Researcher: How does a small protein grip a surface crowded with acidic side chains, with only scattered hydrophobic patches and the odd positive charge? That is the problem at this site on an SRPBCC domain-containing protein from Bacillota.

The target sequence is: MKNMEFSIEIHASKDKVWATLWDDATFRDWASLIDEGTYMKGIMTEGNEIQFLSSLNGYGVTSLIAKLSPNEYVLFRHNADTKESGQQEREKEWTGGTESYSLSEKNGVTTLIVKIDVPQEQEETFRIRIPEALERIKTLAEK

The starting 65-residue minibinder is: DALEEWRRQREALRAFLAEAREGLRAGRITAEEVLERLRRDFPEAFDVNRRPPDAENIRRWARRP

Computed backbone of the complex, before any changes:
């Protein structure tokens, strides 16, 4: 696993950035820049498992919401690599890694920090795609 | 550069996916044909998941709103 970190400054409140990150319509929008057809299934509550799924690629990851501070921080711990159905296991790629989103606001500008453990074979792919997704989150949040 | 090349590839992929979805819904092409073209022309569409999708995944994707 490769530990990666990215940041972006967004001229919007942390509440607006948080909504842009996790609302269904905007999540599907920005997450598709990383993996086409990505959507999320489950309820965003600390201690719940949720699924990150892709209908185009037929894959999913089941993740624990290990920590959640609404509008500020979420930590996902990836527990299983699955098919889009959420039941059938597949070759482990993400299992054992973590992914976190941190927001801090100062003077009307929110800094978003994304920390993500990426399979080493996918490092260059994510190095390109995550910045593009962050720019999309910025565009959506600043509307 | 790598970023500019990815942006060009992504634009082409999105155009292809829009055409393919239309053709699948109309019965003009099959999921197997779409999958073959994705593998041939857009290998980077599978970079995040090293397992190729199957035809049922493509059919399901085409049915989504």
């Amino acid at each position: 696993m490769k530990n990666m970190e990215f940041s972006i400054e967004i001229h919007a409140s942390k509440d607006k950035v948080w909504a842009t990150l996790w609302d269904d319509a905007t999540f599907r929008d920005w997450a598709s820049l990383i993996d086409e057809g990505t959507y999320m299934k489950g309820i965003m509550t600390e201690g719940n498992e949720i699924q990150f799924l892709s209908s185009l690629n037929g894959y999913g990851v089941t993740s624990l919401i290990a920590k959640l501070s609404p509008n500020e921080y979420v930590l996902f711990r990836h527990n299983a690599d699955t098919k889009e159905s959420g039941q059938q296991e597949r070759e482990k790629e993400w299992t054992g890694g973590t992914e976190s989103y941190s927001l801090s606001e100062k003077n009307g500008v929110t800094t978003l920090i994304v920390k993500i453990d990426v399979p080493q074979e996918q490092e260059e792919t994510f190095r390109i795609r995550i910045p593009e997704a962050l720019e999309r989150i910025k565009t959506l949040a600043e509307k | 550069d790598a970023l500019e090349e990815w942006r060009r590839q992504r634009e082409a992929l999105r155009a292809f996916l829009a055409e393919a979805r239309e053709g699948l819904r109309a019965g003009r092409i099959t999921a197997e044909e779409v999958l073959e073209r994705l593998r041939r022309d857009f290998p980077e569409a599978f970079d995040v998941n090293r397992r190729p999708p199957d035809a049922e995944n493509i059919r399901r994707w085409a049915r989504r709103p």

Modeller: The structures are computed, and every verdict comes from predictions, with no affinity measured.

Researcher: In the binder's first helix, Leu3 rests on target Glu132, while Arg10 hydrogen-bonds to the Ser32 backbone, touches Leu33 and pairs with Glu36. What does L3N+R10K do to the strength of the complex?

Modeller: Nothing notable is predicted. Lys10 keeps all three interactions, plausibly because it is also long and positive. Asn3 only grazes target Ile128 and Glu132. The starting design remains the running best.

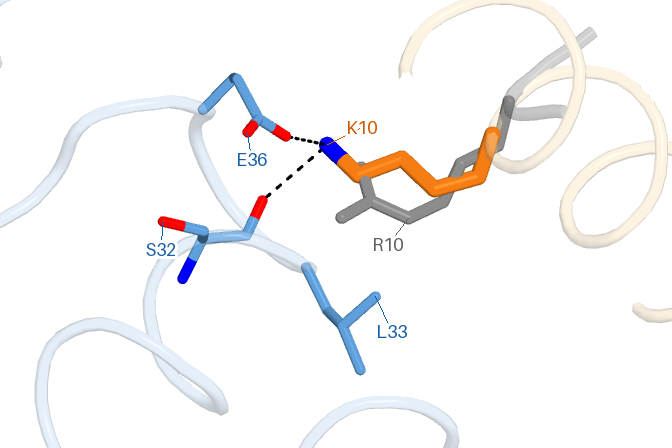
R10K beside target Ser32, Leu33 and Glu36, with the old side chain gray, the new one orange and target residues blue. In every panel, a dashed line is a polar contact in that particular model; a bond that most other predictions lack is treated as absent in the text.

Researcher: Binder Arg14 brushes target Glu36, and binder Asn57, in the third helix, skims target Ser55 through Gly58. Describe how R10D+R14V+N57T binds compared with the running best.

Modeller: More weakly, by prediction, and without a reliable pose. Removing two positive charges and adding an acid near target Glu36 could explain it, though no substitution is isolated.

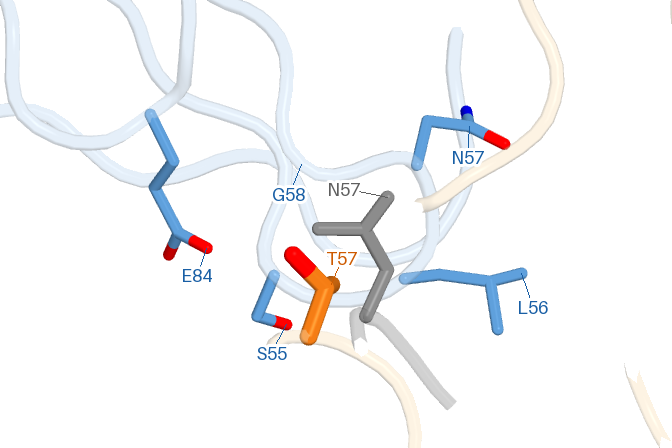
N57T with target Ser55 through Gly58 and Glu84.

Researcher: Pro53, in the binder's loop, lies against target Asn57. Tell me whether P53G affects binding.

Modeller: It doesn't appear to in the prediction. Gly53 makes no lasting contact, so the proline's packing seems dispensable.

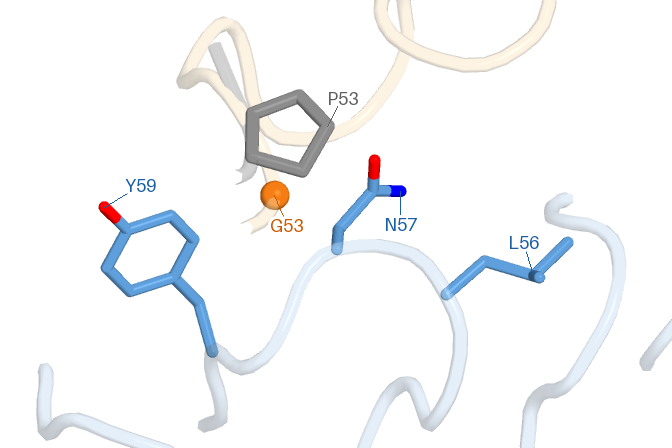
P53G near target Leu56, Asn57 and Tyr59.

Researcher: Binder Arg7, in the first helix, forms a salt bridge with target Glu132, and loop residue Asn49 hydrogen-bonds to target Asp35. If we make R7E+N49K+P53K, do we lose affinity?

Modeller: Yes, predicted affinity falls, and the binder's placement becomes uncertain. Glu7 would face another acid, a plausible cause, but either lysine may contribute.

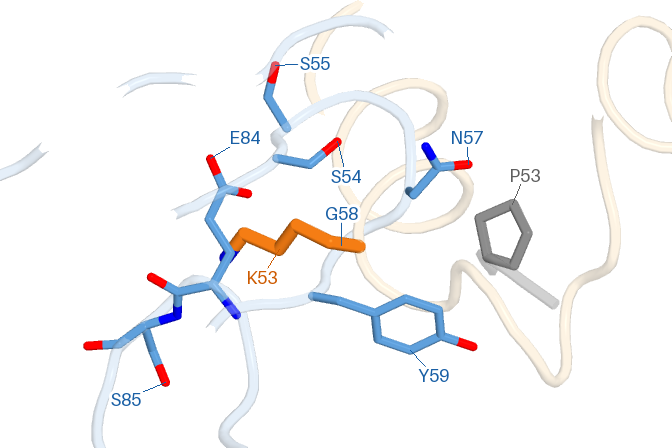
P53K overlaid on the earlier pose, near target Ser55, Asn57, Tyr59 and Glu84.

Researcher: Arg60, in the binder's third helix, pairs with target Glu84. Is R60N tolerated without loss of affinity?

Modeller: Yes, computed affinity is about unchanged. Asn60 loses touch with the target, and binder Arg64 and Arg50 also lose their bridges to Glu84 and Glu93. Perhaps these pairs gain little over contact with water.

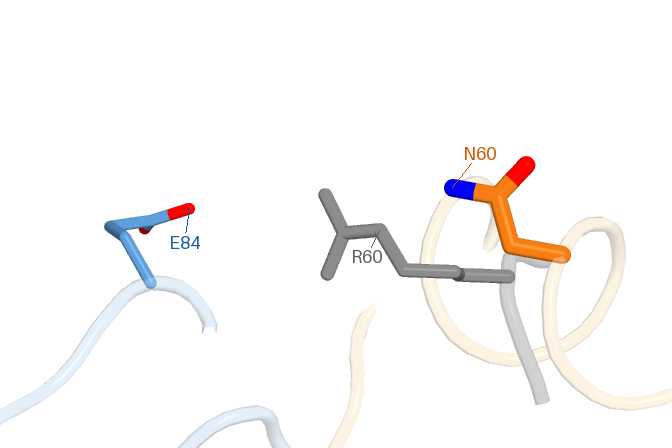
R60N opposite target Glu84.

Researcher: Leu13, along the binder's first helix from Arg7, just reaches target Glu36. I'm curious whether R7I+L13E leaves the target bound more firmly.

Modeller: No, less firmly in the model, with no dependable pose. Isoleucine cannot pair with target Glu132, and Glu13 puts an acid near Glu36. Either could be responsible.

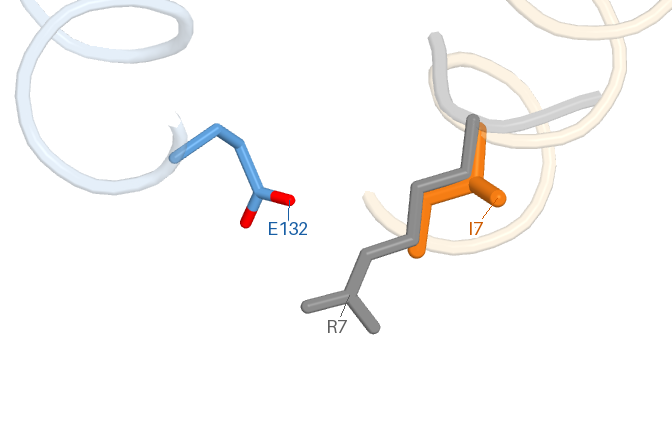
R7I overlaid on the earlier pose, beside target Glu132.

Researcher: In the binder's loop, Asp47 pairs with target Arg129 and Pro52 grazes Tyr59. Third-helix Trp61 covers target Ser55 and Leu56. What does D47E+P52F+W61F do to the complex?

Modeller: Its predicted strength hardly moves. Glu47 stays near target Arg129 without the bridge, Phe52 brushes target Asn57, and Phe61 still covers Leu56. A smaller aromatic ring may suffice there.

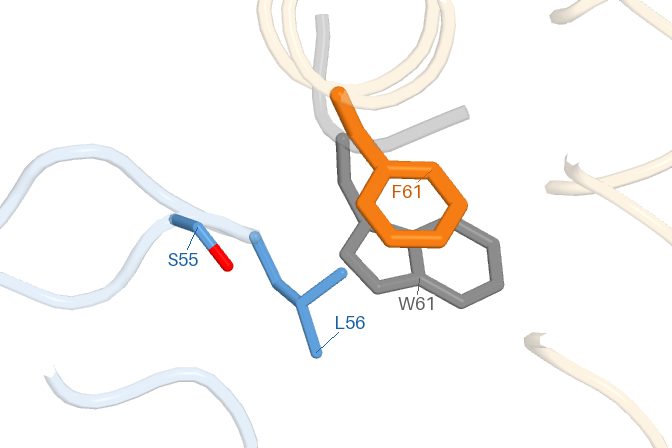
W61F against target Ser55 and Leu56.

Researcher: Arg64, at the binder's tail, hydrogen-bonds to target Tyr39, touches Ser55 and pairs with Glu84. How does L3E+R64Q, which also replaces the leucine on target Glu132, compare?

Modeller: It is expected to bind much as the running best does. Both new residues make only glancing contacts, while binder Arg10 gains a bridge to target Glu132. That may compensate, or these end positions may matter little.

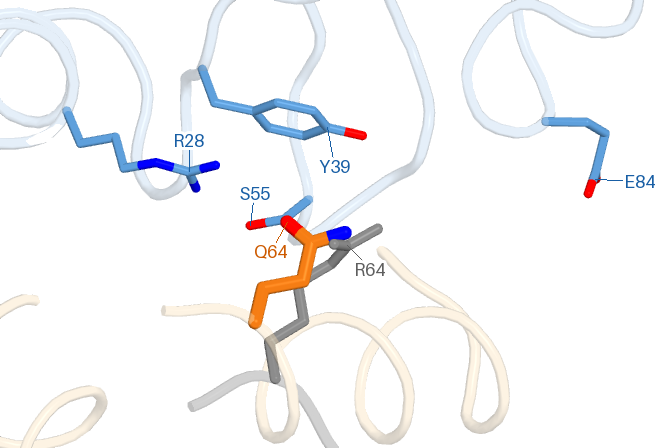
R64Q near target Arg28, Tyr39, Ser55 and Glu84.

Researcher: Does R7Q+R10E+N57Y affect binding? It replaces the partners of target Glu132 and Glu36, and the asparagine skimming target Ser55 through Gly58.

Modeller: It seems to: predicted binding weakens, and no trustworthy pose emerges. I suspect the lost positive charges facing those acids, although the bulky tyrosine could also interfere.

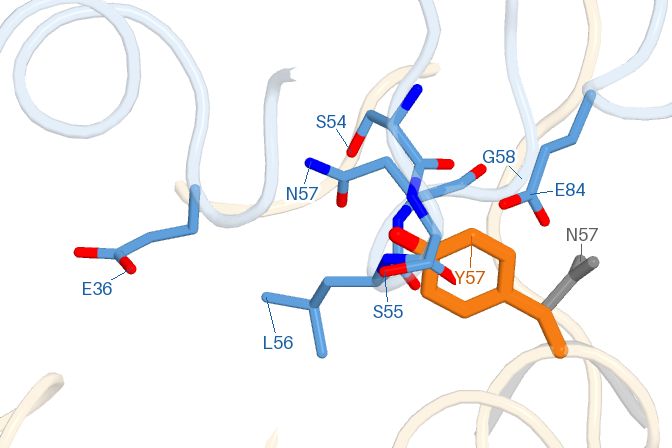
N57Y overlaid on the earlier pose, near target Glu36, Ser54 through Gly58 and Glu84.

Researcher: Binder Leu17, in the first helix, lies on target Glu36 and Leu56, and the backbone of loop residue Glu44 hydrogen-bonds to target Arg129. If we make L17K+E44N+N57T, again replacing that skimming asparagine, do we lose affinity?

Modeller: No, the predicted gain is large, and this becomes the running best. Lys17 hydrogen-bonds to target Ser55 and still touches Leu56, Asn44 has no stable contact, and Thr57 settles against target Asn57 and Gly58. Binder Asp54 gains a bridge to target Lys83. Closer packing and less negative charge may both help, but the credit cannot be divided. N57T also appeared in a weaker mutant, so it guarantees nothing.

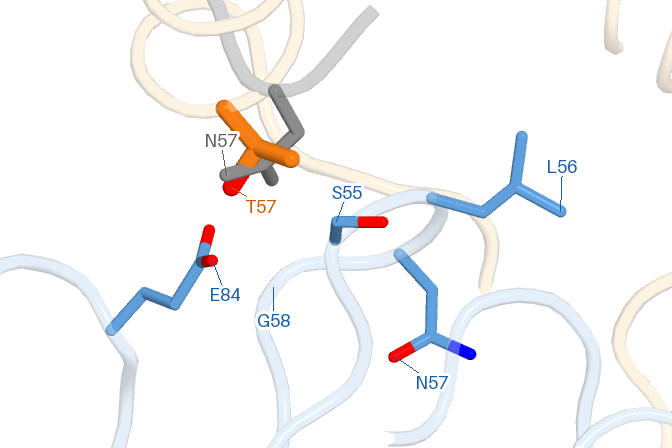
N57T alongside target Ser55 through Gly58 and Glu84.

Researcher: Binder Leu13 now grazes target Leu56, while Leu3 and Asp47 still meet target Glu132 and Arg129. Is L3M+L13H+D47E tolerated?

Modeller: No, much predicted affinity is lost, along with any clear pose. Other changes at position 3, and D47E itself, were tolerated in earlier combinations. That casts suspicion on putting polar histidine at 13, without proving it.

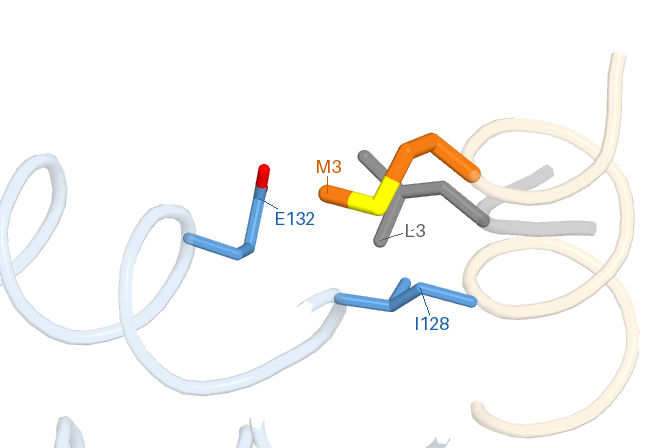
L3M near target Ile128 and Glu132.

Researcher: Binder Asn49 now hydrogen-bonds to target Asn57 and touches Tyr59. Does N49S leave the target bound more firmly?

Modeller: Yes, more firmly by prediction, and it joins the running best. Ser49 fits against both residues without that hydrogen bond. A smaller side chain may let the loop sit more comfortably.

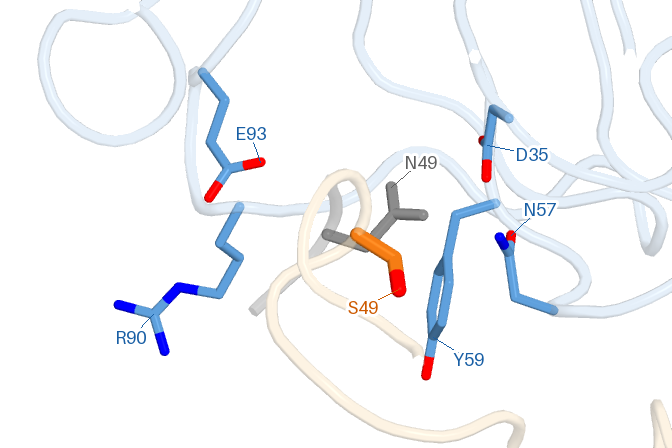
N49S among target Asp35, Asn57, Tyr59, Arg90 and Glu93.

Researcher: Arg51, in the binder's loop, lies on target Tyr59 and pairs with Glu89. What does R51V do to the strength of the complex?

Modeller: It weakens it sharply in the prediction, leaving no credible pose. Arginine can lie along an aromatic ring while reaching an acid, and short, uncharged valine probably cannot replace that combination.

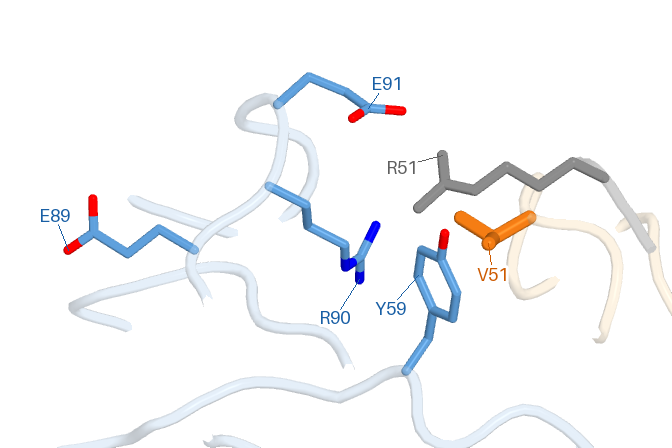
R51V near target Tyr59, Glu89, Arg90 and Glu91.

Researcher: How does L13F+R51Y bind, with rings replacing that arginine and the leucine grazing target Leu56?

Modeller: Far more weakly, the model suggests, and the pose shifts. Phe13 meets target Glu36 and Leu56. Tyr51 contacts target Asn57, Tyr59 and Glu93, with hydrogen bonds but no salt bridge. Meanwhile binder Val48 leaves target Asp35, and binder Asp47 comes close to that like charge. The new contacts apparently fail to offset the rearrangement, which either substitution could drive.

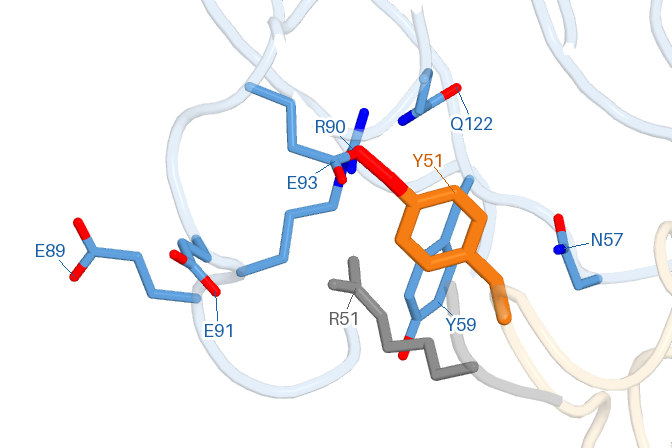
R51Y among target Asn57, Tyr59, Glu89 and Glu93.

Researcher: Tell me whether D47A, at the loop aspartate paired with target Arg129, affects binding.

Modeller: It seems to: computed binding weakens. Ala47 only brushes target Gln122, Thr125 and Arg129, and binder Ser49 slips off target Asn57. Since glutamate was once tolerated without the bridge, a negative charge near Arg129 may matter more than exact pairing.

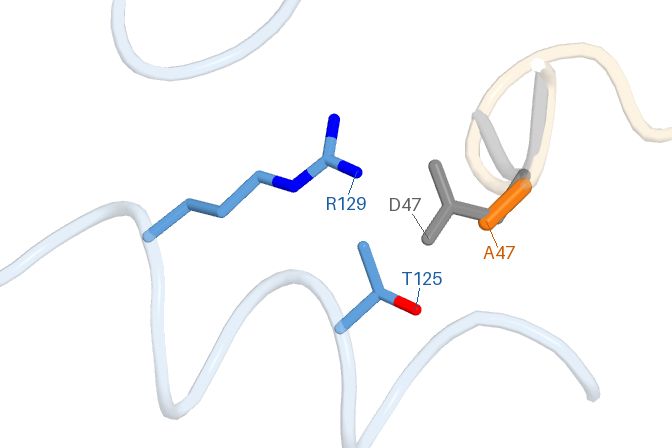
D47A beside target Thr125 and Arg129.

Researcher: In the binder's loop, Val48 nestles against target Asp35 and Phe126, its backbone bonded to Gln122. Arg50 pairs with target Glu93 and touches Glu121 and Gln122. Would V48F+R50H cost affinity?

Modeller: Yes, predicted affinity falls. Phe48 rests on target Thr125 instead, His50 makes no persistent contact, and binder Asp47 and Arg10 lose their bridges. The ring may be too large for valine's niche, and histidine lacks arginine's reach and dependable charge.

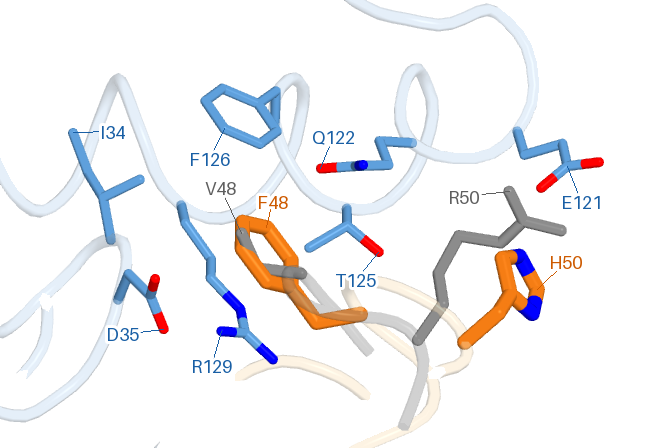
V48F+R50H near target Asp35, Glu121, Gln122, Thr125, Phe126 and Arg129.

Researcher: Binder Pro53 touches target Asn57, Asp54 pairs with Lys83, and Arg60 pairs with Glu84. Is P53L+D54E+R60S tolerated?

Modeller: No, the computed loss is large and the pose unresolved. Pro53 and Arg60 were each replaceable in the starting design, so leucine's bulk, the longer acid or the combination might be responsible. There are no reliable contacts to settle it.

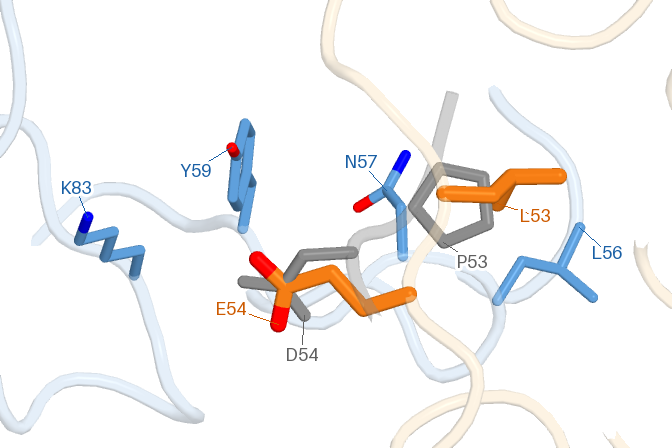
P53L+D54E near target Leu56, Asn57, Tyr59 and Lys83.

Researcher: I'm curious whether R7F, at the arginine paired with target Glu132, gives a firmer hold.

Modeller: No, a much looser one is predicted, with no convincing pose. This isolates position 7, and agrees with the mutants carrying glutamate, isoleucine or glutamine there. The positive charge facing target Glu132 is probably an anchor.

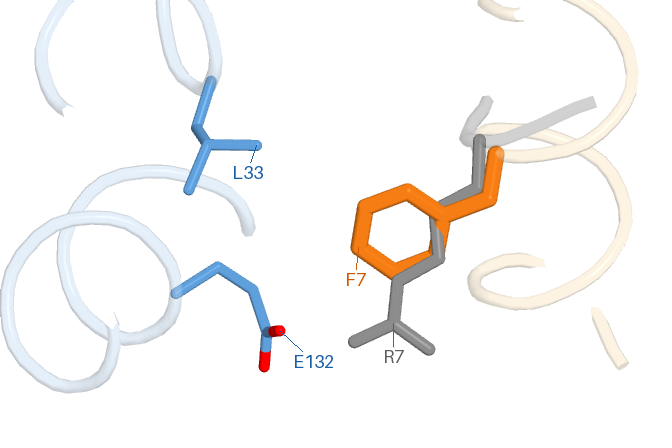
R7F overlaid on the earlier pose, near target Leu33 and Glu132.

Researcher: In the binder's first helix, Glu5 has no regular contact, and Lys17 now only packs against target Leu56. What does E5R+K17L do to the strength of the complex?

Modeller: It strengthens it in the prediction, and both substitutions are kept. The restored Leu17 lies on target Glu36 and Leu56, while Arg5 still has no partner. Binder Trp6 regains target Ile128 and Glu132, and the Asn44 backbone bonds to Arg129, although binder Arg10 and Asp54 lose their bridges. Leucine may suit the hydrophobic patch, and Arg5 may help through longer-range attraction. Lys17 is evidently not needed for a gain over the start.

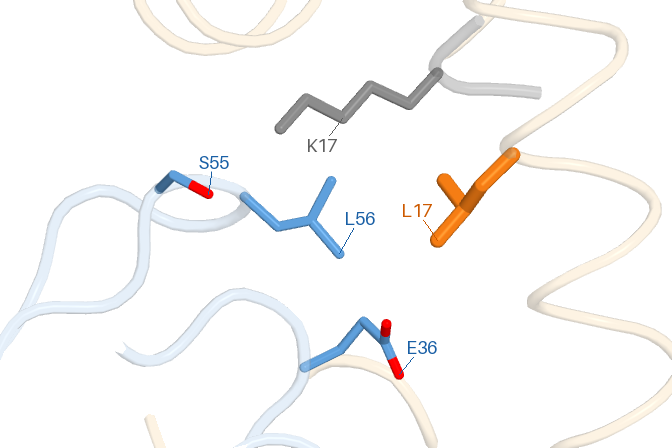
K17L beside target Glu36, Ser55 and Leu56.

Researcher: Which design comes out best overall?

Modeller: That one, which is E5R+E44N+N49S+N57T relative to the start. It is predicted to bind far better, with a confidently modelled interface.

Its sequence is: DALERWRRQREALRAFLAEAREGLRAGRITAEEVLERLRRDFPNAFDVSRRPPDAETIRRWARRP

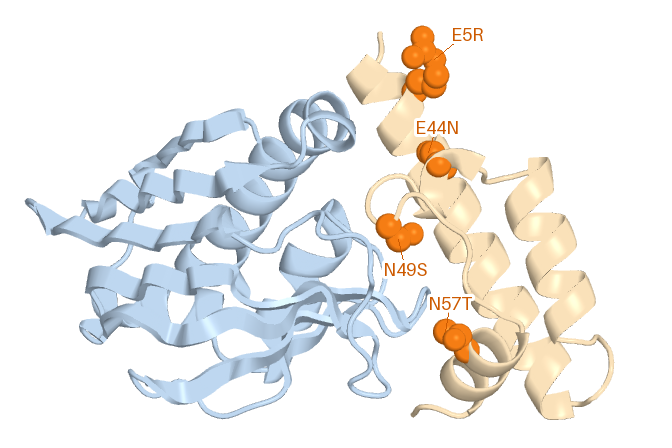
The final complex, with the target pale blue, the binder pale orange and side chains that differ from the start as orange spheres.

Researcher: So what does this target want from a binder?

Modeller: The predictions favor well-placed positive charges. The clearest are binder Arg7 facing target Glu132, and binder Arg51 lying on Tyr59 within reach of Glu89 or Glu93. The loop also benefits from an acid at 47 near target Arg129 and a small serine at 49 against target Asn57 and Tyr59.

Combined substitutions give less certain support for arginine or lysine at binder position 10, leucine at 13, compact valine at 48, arginine at 50 and threonine at 57. The modelled hydrophobic contacts include binder Trp6 on target Ile128, and Leu17 and an aromatic residue at 61 on target Leu56. Binder positions 3, 53, 60 and 64 accept at least some changes.

The predictions argue against uncharged replacements at 7, 47 or 51 and, more tentatively, against acids facing target Glu36 or Glu132 from binder positions 7, 10 or 13, and extra bulk at 48.